# Nanobody design against ribosomal protein eS19

The target was small ribosomal subunit protein eS19 from Candidatus Nanohaloarchaea.

Target sequence: MTTVYDVKAEPLIQEVADNLQEEFEAPEWTKYVKSGSNRDNPPEQEDWYHIRSAAILRKIYTDGPLGVSKLRTIYGSRQDNGHGPEHHGKASGKVIRTALQNLEEADLVETEEGEGRKITDQGKSFLDEKSEKVI

Starting nanobody, numbered sequentially along the chain: DVQLVESGGGVVQPGGSLRLSCVASGYTLPIKSAGWYRQAPGKEREKVAHIGRHLYNRYADSAKGRFTISRDESKNTVYLQMNSLRPEDTAAYYCRAGFRYLKTWYWGQGTLVTVSS

Backbone model:
Amino acid sequence: MTTVYDVKAEPLIQEVADNLQEEFEAPEWTKYVKSGSNRDNPPEQEDWYHIRSAAILRKIYTDGPLGVSKLRTIYGSRQDNGHGPEHHGKASGKVIRTALQNLEEADLVETEEGEGRKITDQGKSFLDEKSEKVI
Amino acid sequence: DVQLVESGGGVVQPGGSLRLSCVASGYTLPIKSAGWYRQAPGKEREKVAHIGRHLYNRYADSAKGRFTISRDESKNTVYLQMNSLRPEDTAAYYCRAGFRYLKTWYWGQGTLVTVSS
Repeated sequence: MTTVYDVKAEPLIQEVADNLQEEFEAPEWTKYVKSGSNRDNPPEQEDWYHIRSAAILRKIYTDGPLGVSKLRTIYGSRQDNGHGPEHHGKASGKVIRTALQNLEEADLVETEEGEGRKITDQGKSFLDEKSEKVI
Repeated sequence: DVQLVESGGGVVQPGGSLRLSCVASGYTLPIKSAGWYRQAPGKEREKVAHIGRHLYNRYADSAKGRFTISRDESKNTVYLQMNSLRPEDTAAYYCRAGFRYLKTWYWGQGTLVTVSS
């Protein structure tokens, strides 16, 4: 039986993102946010929002329950602008909260009071099924 | 041009039933996912039901047990069966759907549901 732990994260995240595109629309404001570090792709052809949502779903499966604050830290990045010390930046709270809302509306995660979001039975089955597809 | 057209709204007494339809036109592509939303005067629009391709149908707590979302793929149509209607269900009801191979999701124009004596 294949689970999330049996496959590489990147192919799984892409497969899940493709499926999430069929379940909810990316919010309009995502058009005005930088889509990532890949500057050779047109922004309208990259689906960074569903990719981020898929990554969050996978992380909750493996490390959940997780809340907005912890997820902002996990998906934060260092800014390396040359000559200064690096500083860890946190990911946008709006992106994280919106993605969690979409995932919860899809019944892939659910709120656990005081703990954040945890994976649902459907979310676990969904990710395991997609893991089998990408193995 | 994709258009979603809702129908089936009207005036009904409390405890009654209505069936809303949302018909897609303008493209032959299948609906991938759709939802029904409602907005009462002075209120924010809220999602009441959702039907996807691969996940279970989902309902707002206020709709569970009374509303059923379904689809007829041969007619590219989504339905909302509303039973045991209450005055608080009075609202404009809107269909929203996404289509296979399109990134944009579309809203319908709305159909009015009034539940009163």

All structures and binding changes described here were computed, not measured.

## CDR2 and the target helices

The first variant combined G52L and R58G, and was predicted to bind far worse than the starting design. In CDR2, G52 had only grazed the target's E23, while R58 had rested against target E105 and A106 and hydrogen-bonded to the E105 backbone. The variant had no reliable modelled pose. Crowding by leucine or loss of the arginine could each explain this, and neither substitution was kept.

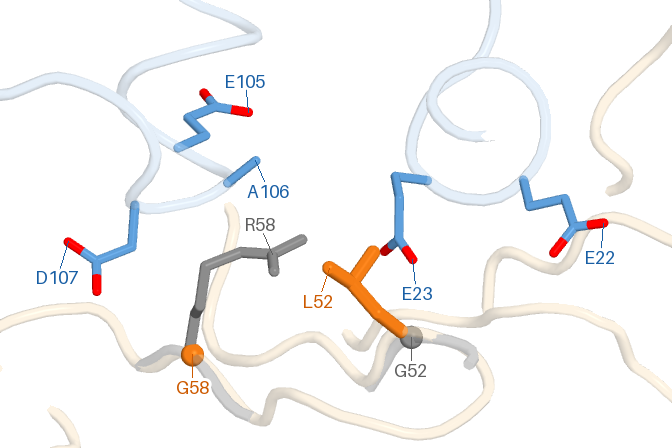
G52L and R58G laid onto the earlier pose near target E22, E23, E105 and A106, with old side chains gray, new ones orange and target residues blue. Only one of the repeated predictions is pictured each time, with dashes for its possible hydrogen bonds; only those that persist from model to model count as bonds in the text.

With Y56P, predicted affinity increased, and this variant became the working design. Proline kept the tyrosine's packing against target Q122 but lost the backbone hydrogen bond to it, and binder R53 lost its salt bridge to target E22. These contacts do not explain a gain, though proline may have held CDR2 in a favorable shape.

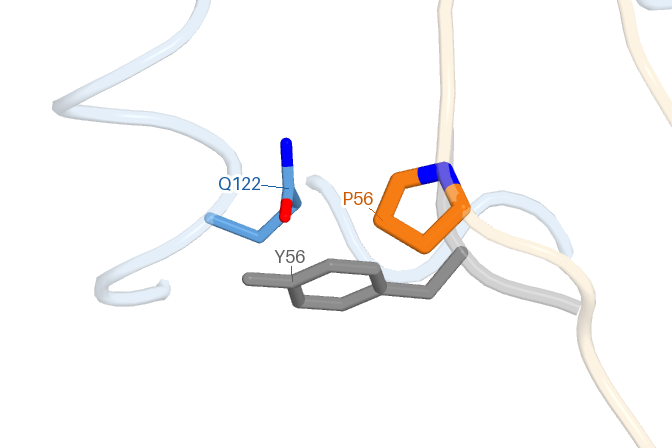
Y56P beside target Q122.

R53F was expected to hurt binding greatly and was dropped. Phenylalanine preserved the arginine's main-chain hydrogen bond to target E23 and added packing on target E22, but binder K32 lost its bond to the backbone of target Q21. A large hydrophobic ring may be a poor neighbor for these glutamates, which favor water or polar partners.

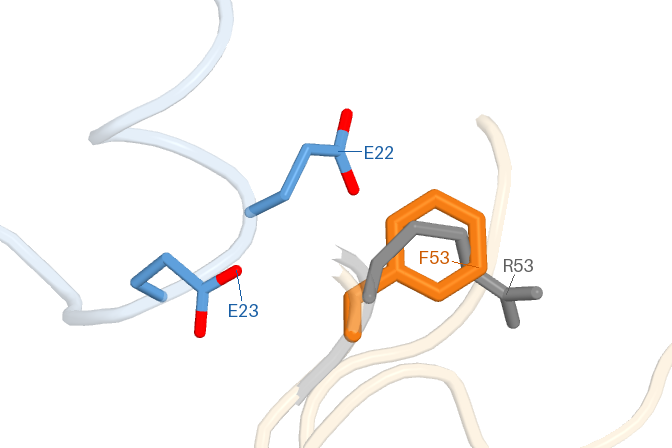
R53F with target E22 and E23.

## CDR1 and CDR3 around target Q21 to E25

Together, S33G and W105F were predicted to weaken binding, so the working design stayed as it was. S33 in CDR1 had hydrogen-bonded to the backbone of target E22 and touched E23, whereas glycine scarcely reached E22. W105 in CDR3 had lain across target E23, F24 and E25, bonding to E25 through its main chain, while phenylalanine met Q21 and E25 in a shifted pose. New hydrogen bonds formed, including one from binder Y37 to target E25, but binder H54 lost its packing on target N19 and a bond to E22. The smaller ring may have anchored the loop less well, although its effect was not isolated.

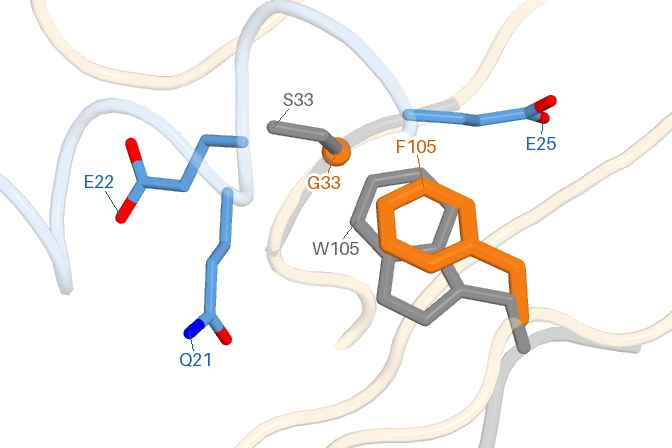
W105F and S33G near target Q21, E22 and E25, with the old binder laid onto the new pose.

Predicted affinity decreased with S33N, which was also set aside. Asparagine retained the hydrogen bond to the target's E22 backbone but packed against E22 instead of E23. The contacts changed little, so the larger side chain may simply have fitted less comfortably.

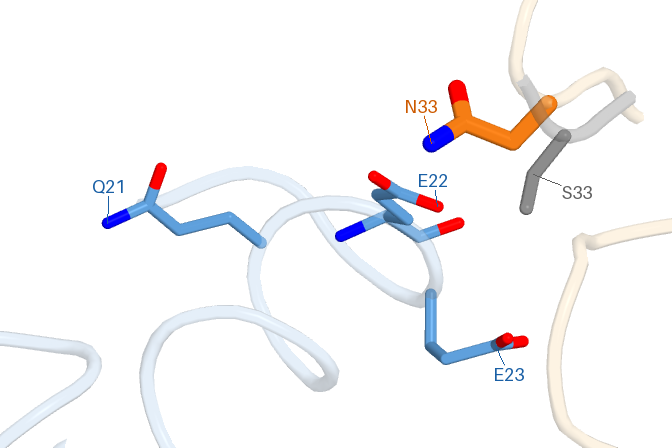
S33N beside target Q21, E22 and E23.

The CDR3 substitution R100E gave a variant predicted to bind worse, and it was not adopted. Arginine had formed a salt bridge with target E22, whereas glutamate found no lasting partner. Losing that attraction probably mattered in this version of the interface.

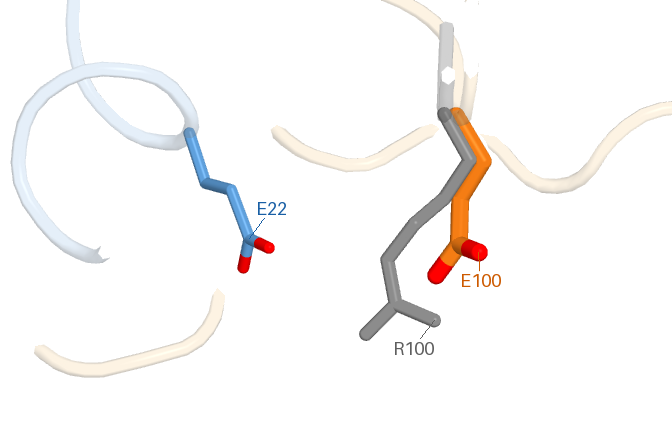
R100E and target E22.

## CDR2 near target Q122 and F126

P56T was predicted to weaken binding sharply. Proline had packed against target Q122, but with threonine the complex could not be modelled with confidence. Threonine lacks a ring to lay against the glutamine and leaves the backbone freer than proline does, either of which might have mattered. P56 stayed.

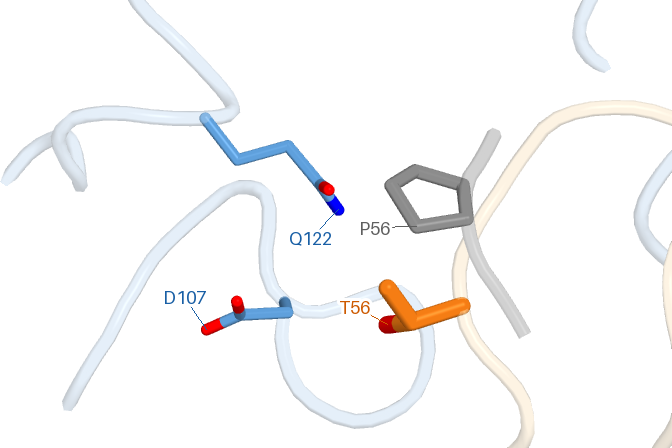
P56T with target D107 and Q122.

For L55D, predicted affinity fell steeply, and no dependable pose emerged. Leucine had nestled against target E23, L108 and F126. Aspartate would put a negative charge against hydrophobic side chains and beside a glutamate, a likely reason for the loss. L55 was retained.

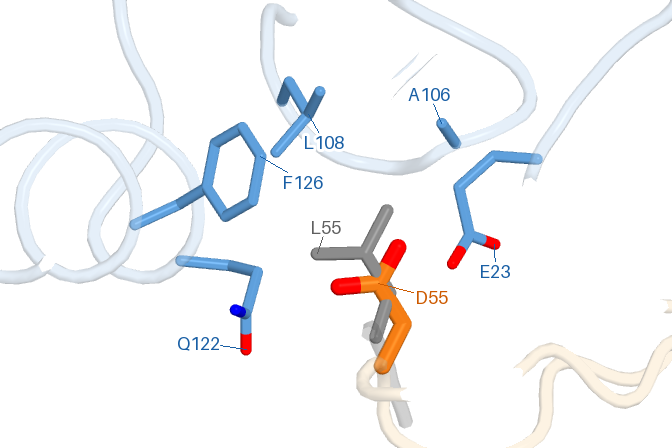
L55D laid onto the earlier pose among target E23, L108, Q122 and F126.

## The loops around target E22 and E23

Pairing S33G with R53N was expected to help, and both entered the working design. Glycine again gave up the serine's hydrogen bond and hardly touched target E22. N53 packed on E22, and its main-chain bond went to E22 where the arginine's had gone to E23. Binder R58 gained a salt bridge to target E23 while losing its packing on E105, and binder H50 and K32 gained packing on target E23 and Q21, respectively. Some backbone hydrogen bonds from K32 and H54 were lost. Smaller side chains may have let the loops settle around the glutamates, but neither substitution can be credited alone.

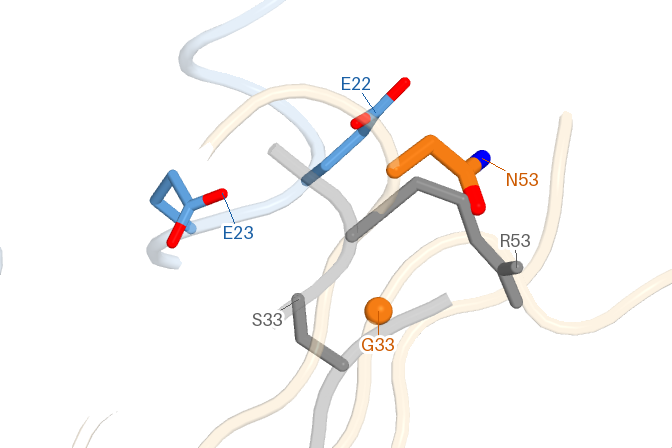
R53N and S33G with target E22 and E23.

L102E, in CDR3, was predicted to bind far worse and was left out. Neither leucine nor glutamate made a persistent contact with the target. Binder K32 lost its packing on target Q21 and binder H54 gained a main-chain bond to target E23, but these small shifts do not account for so large a drop.

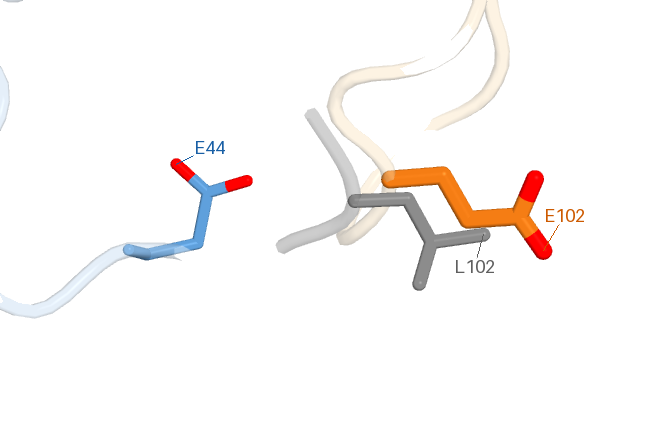
L102E and target E44.

The next variant carried G52S, R100E and L102E, and its predicted affinity increased, so all three were carried forward. Where glycine had only brushed target E22 and E23, serine packed against E22 and hydrogen-bonded to E23. Framework residue K47 also gained a salt bridge to target E105. Positions 100 and 102 had no stable target contact before or after: R100 had already lost its salt bridge, which may have made it cheaper to replace. Serine's small hydroxyl group offers a plausible explanation for the gain, but it was never tested alone, and the contacts do not show why E102 was now tolerated.

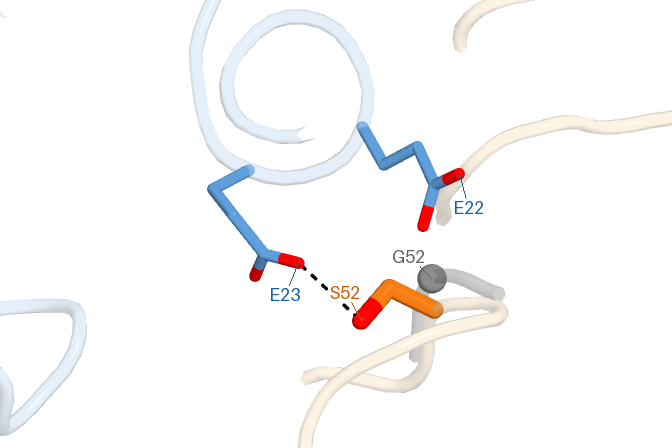
G52S beside target E22 and E23.

S52Y with R58E was expected to hurt severely, leaving the working design unchanged. The substitutions removed the serine's bond to target E23, along with the arginine that had paired with E23 and contacted target E105 and A106. No trustworthy pose was found. Tyrosine may have been too bulky, and glutamate would face an acidic surface. As in the first variant, both positions changed at once, so their effects could not be separated.

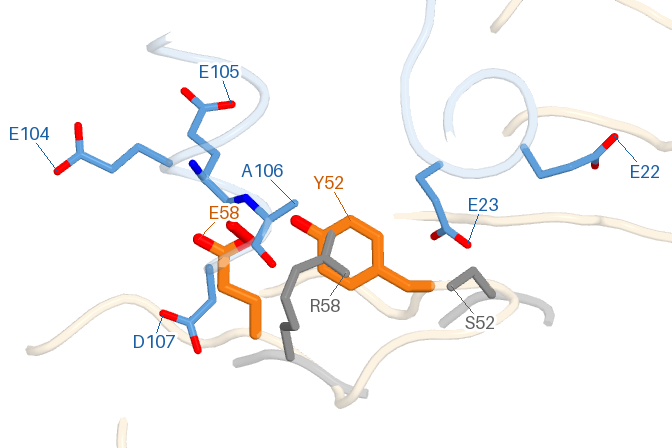
R58E and S52Y near target E22, E23, E105 and A106.

## The rim and center of the interface

A large decrease in predicted affinity followed K32H and P56Y, and neither was kept. Lysine had packed on target Q21 and E22, while the shorter, mostly neutral histidine reached only E22. The restored tyrosine made only glancing contact with target Q122, where proline had packed. This agreed with the earlier preference for proline, though the histidine may have contributed.

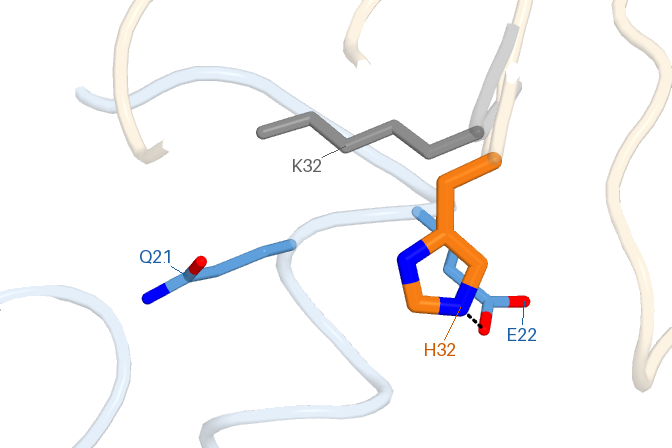
K32H with target Q21 and E22.

H54K was predicted to bind much worse and was discarded. Histidine had both packed against and hydrogen-bonded to target N19 and E22. Lysine kept the main-chain bond to E22 and formed a salt bridge with it, but lost N19. The bridge from binder K47 to target E105 and the bond from binder H50 to target E23 also disappeared. The ring's shape and bonding geometry apparently mattered more here than an added positive charge.

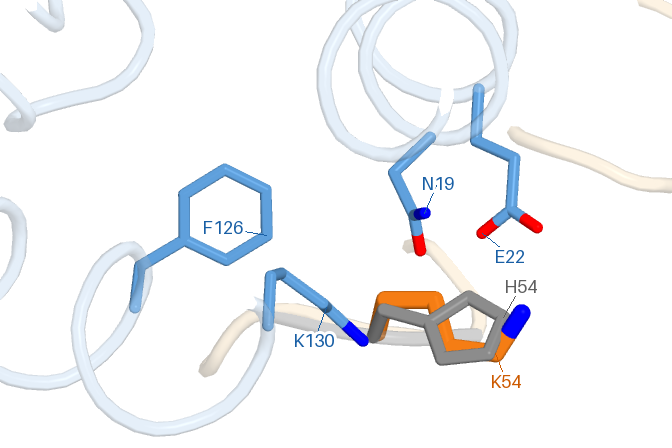
H54K among target N19, E22, F126 and K130.

G33A and W105V together were predicted to weaken binding greatly, and were not adopted. Alanine packed on target E22, which glycine had hardly reached. Valine touched only E22, whereas tryptophan had covered target E22 through E25. The pose shifted, creating salt bridges from binder K32 and R45 to target E22 and E25, respectively, but breaking contacts of binder S52 and N53 with E22. Loss of the broad tryptophan ring is a likely cause, although both variants that replaced it also changed position 33.

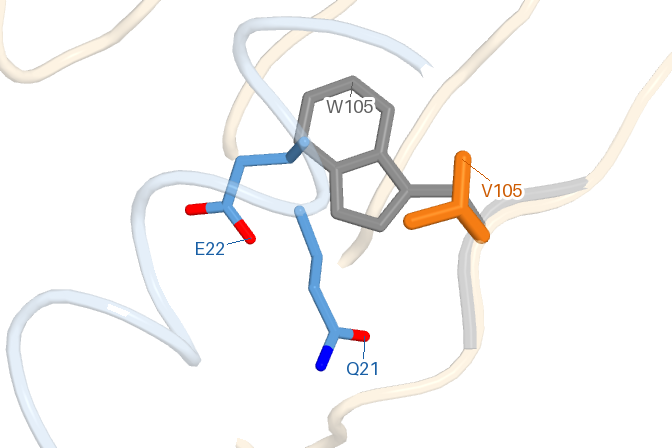
W105V near target Q21 and E22, with the old binder laid onto the new pose.

## The resulting interface

The best design overall carried S33G, G52S, R53N, Y56P, R100E and L102E. It was predicted to bind far better than the starting nanobody, with a confidently modelled interface.

Final sequence: DVQLVESGGGVVQPGGSLRLSCVASGYTLPIKGAGWYRQAPGKEREKVAHISNHLPNRYADSAKGRFTISRDESKNTVYLQMNSLRPEDTAAYYCRAGFEYEKTWYWGQGTLVTVSS

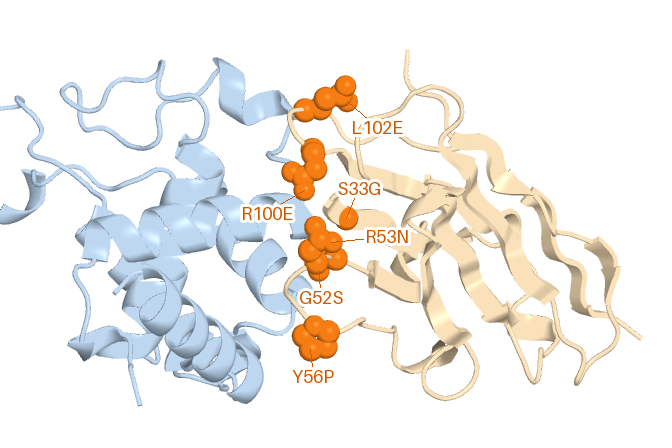
The final complex, with the target pale blue, the binder pale orange and side chains that differ from the start shown as orange spheres.

The predictions favor a binder that surrounds the target's E22 and E23 with well-fitted polar groups. H50, S52, N53 and H54 did this in CDR2, with H54 also reaching target N19 and a small residue at 33 apparently leaving room. They also favor hydrophobic L55 against target L108 and F126, proline at 56 against target Q122, and the broad ring of W105 across target E22 to E25.

Basic binder residues complemented the acidic surface: R58 paired with target E23, K47 with E105, R96 with E25 and K103 with E46, while K32 packed on Q21 and E22. K47, R96 and K103 were never varied, and E100 and E102 had no demonstrated benefit of their own.

The predictions argue against aspartate at 55, phenylalanine at 53, lysine at 54 and threonine at 56. Less certainly, because the substitutions came in pairs, they disfavor bulk at 52, loss of the arginine at 58 and smaller side chains at 105. An extra salt bridge did not make up for a loss of modelled fit.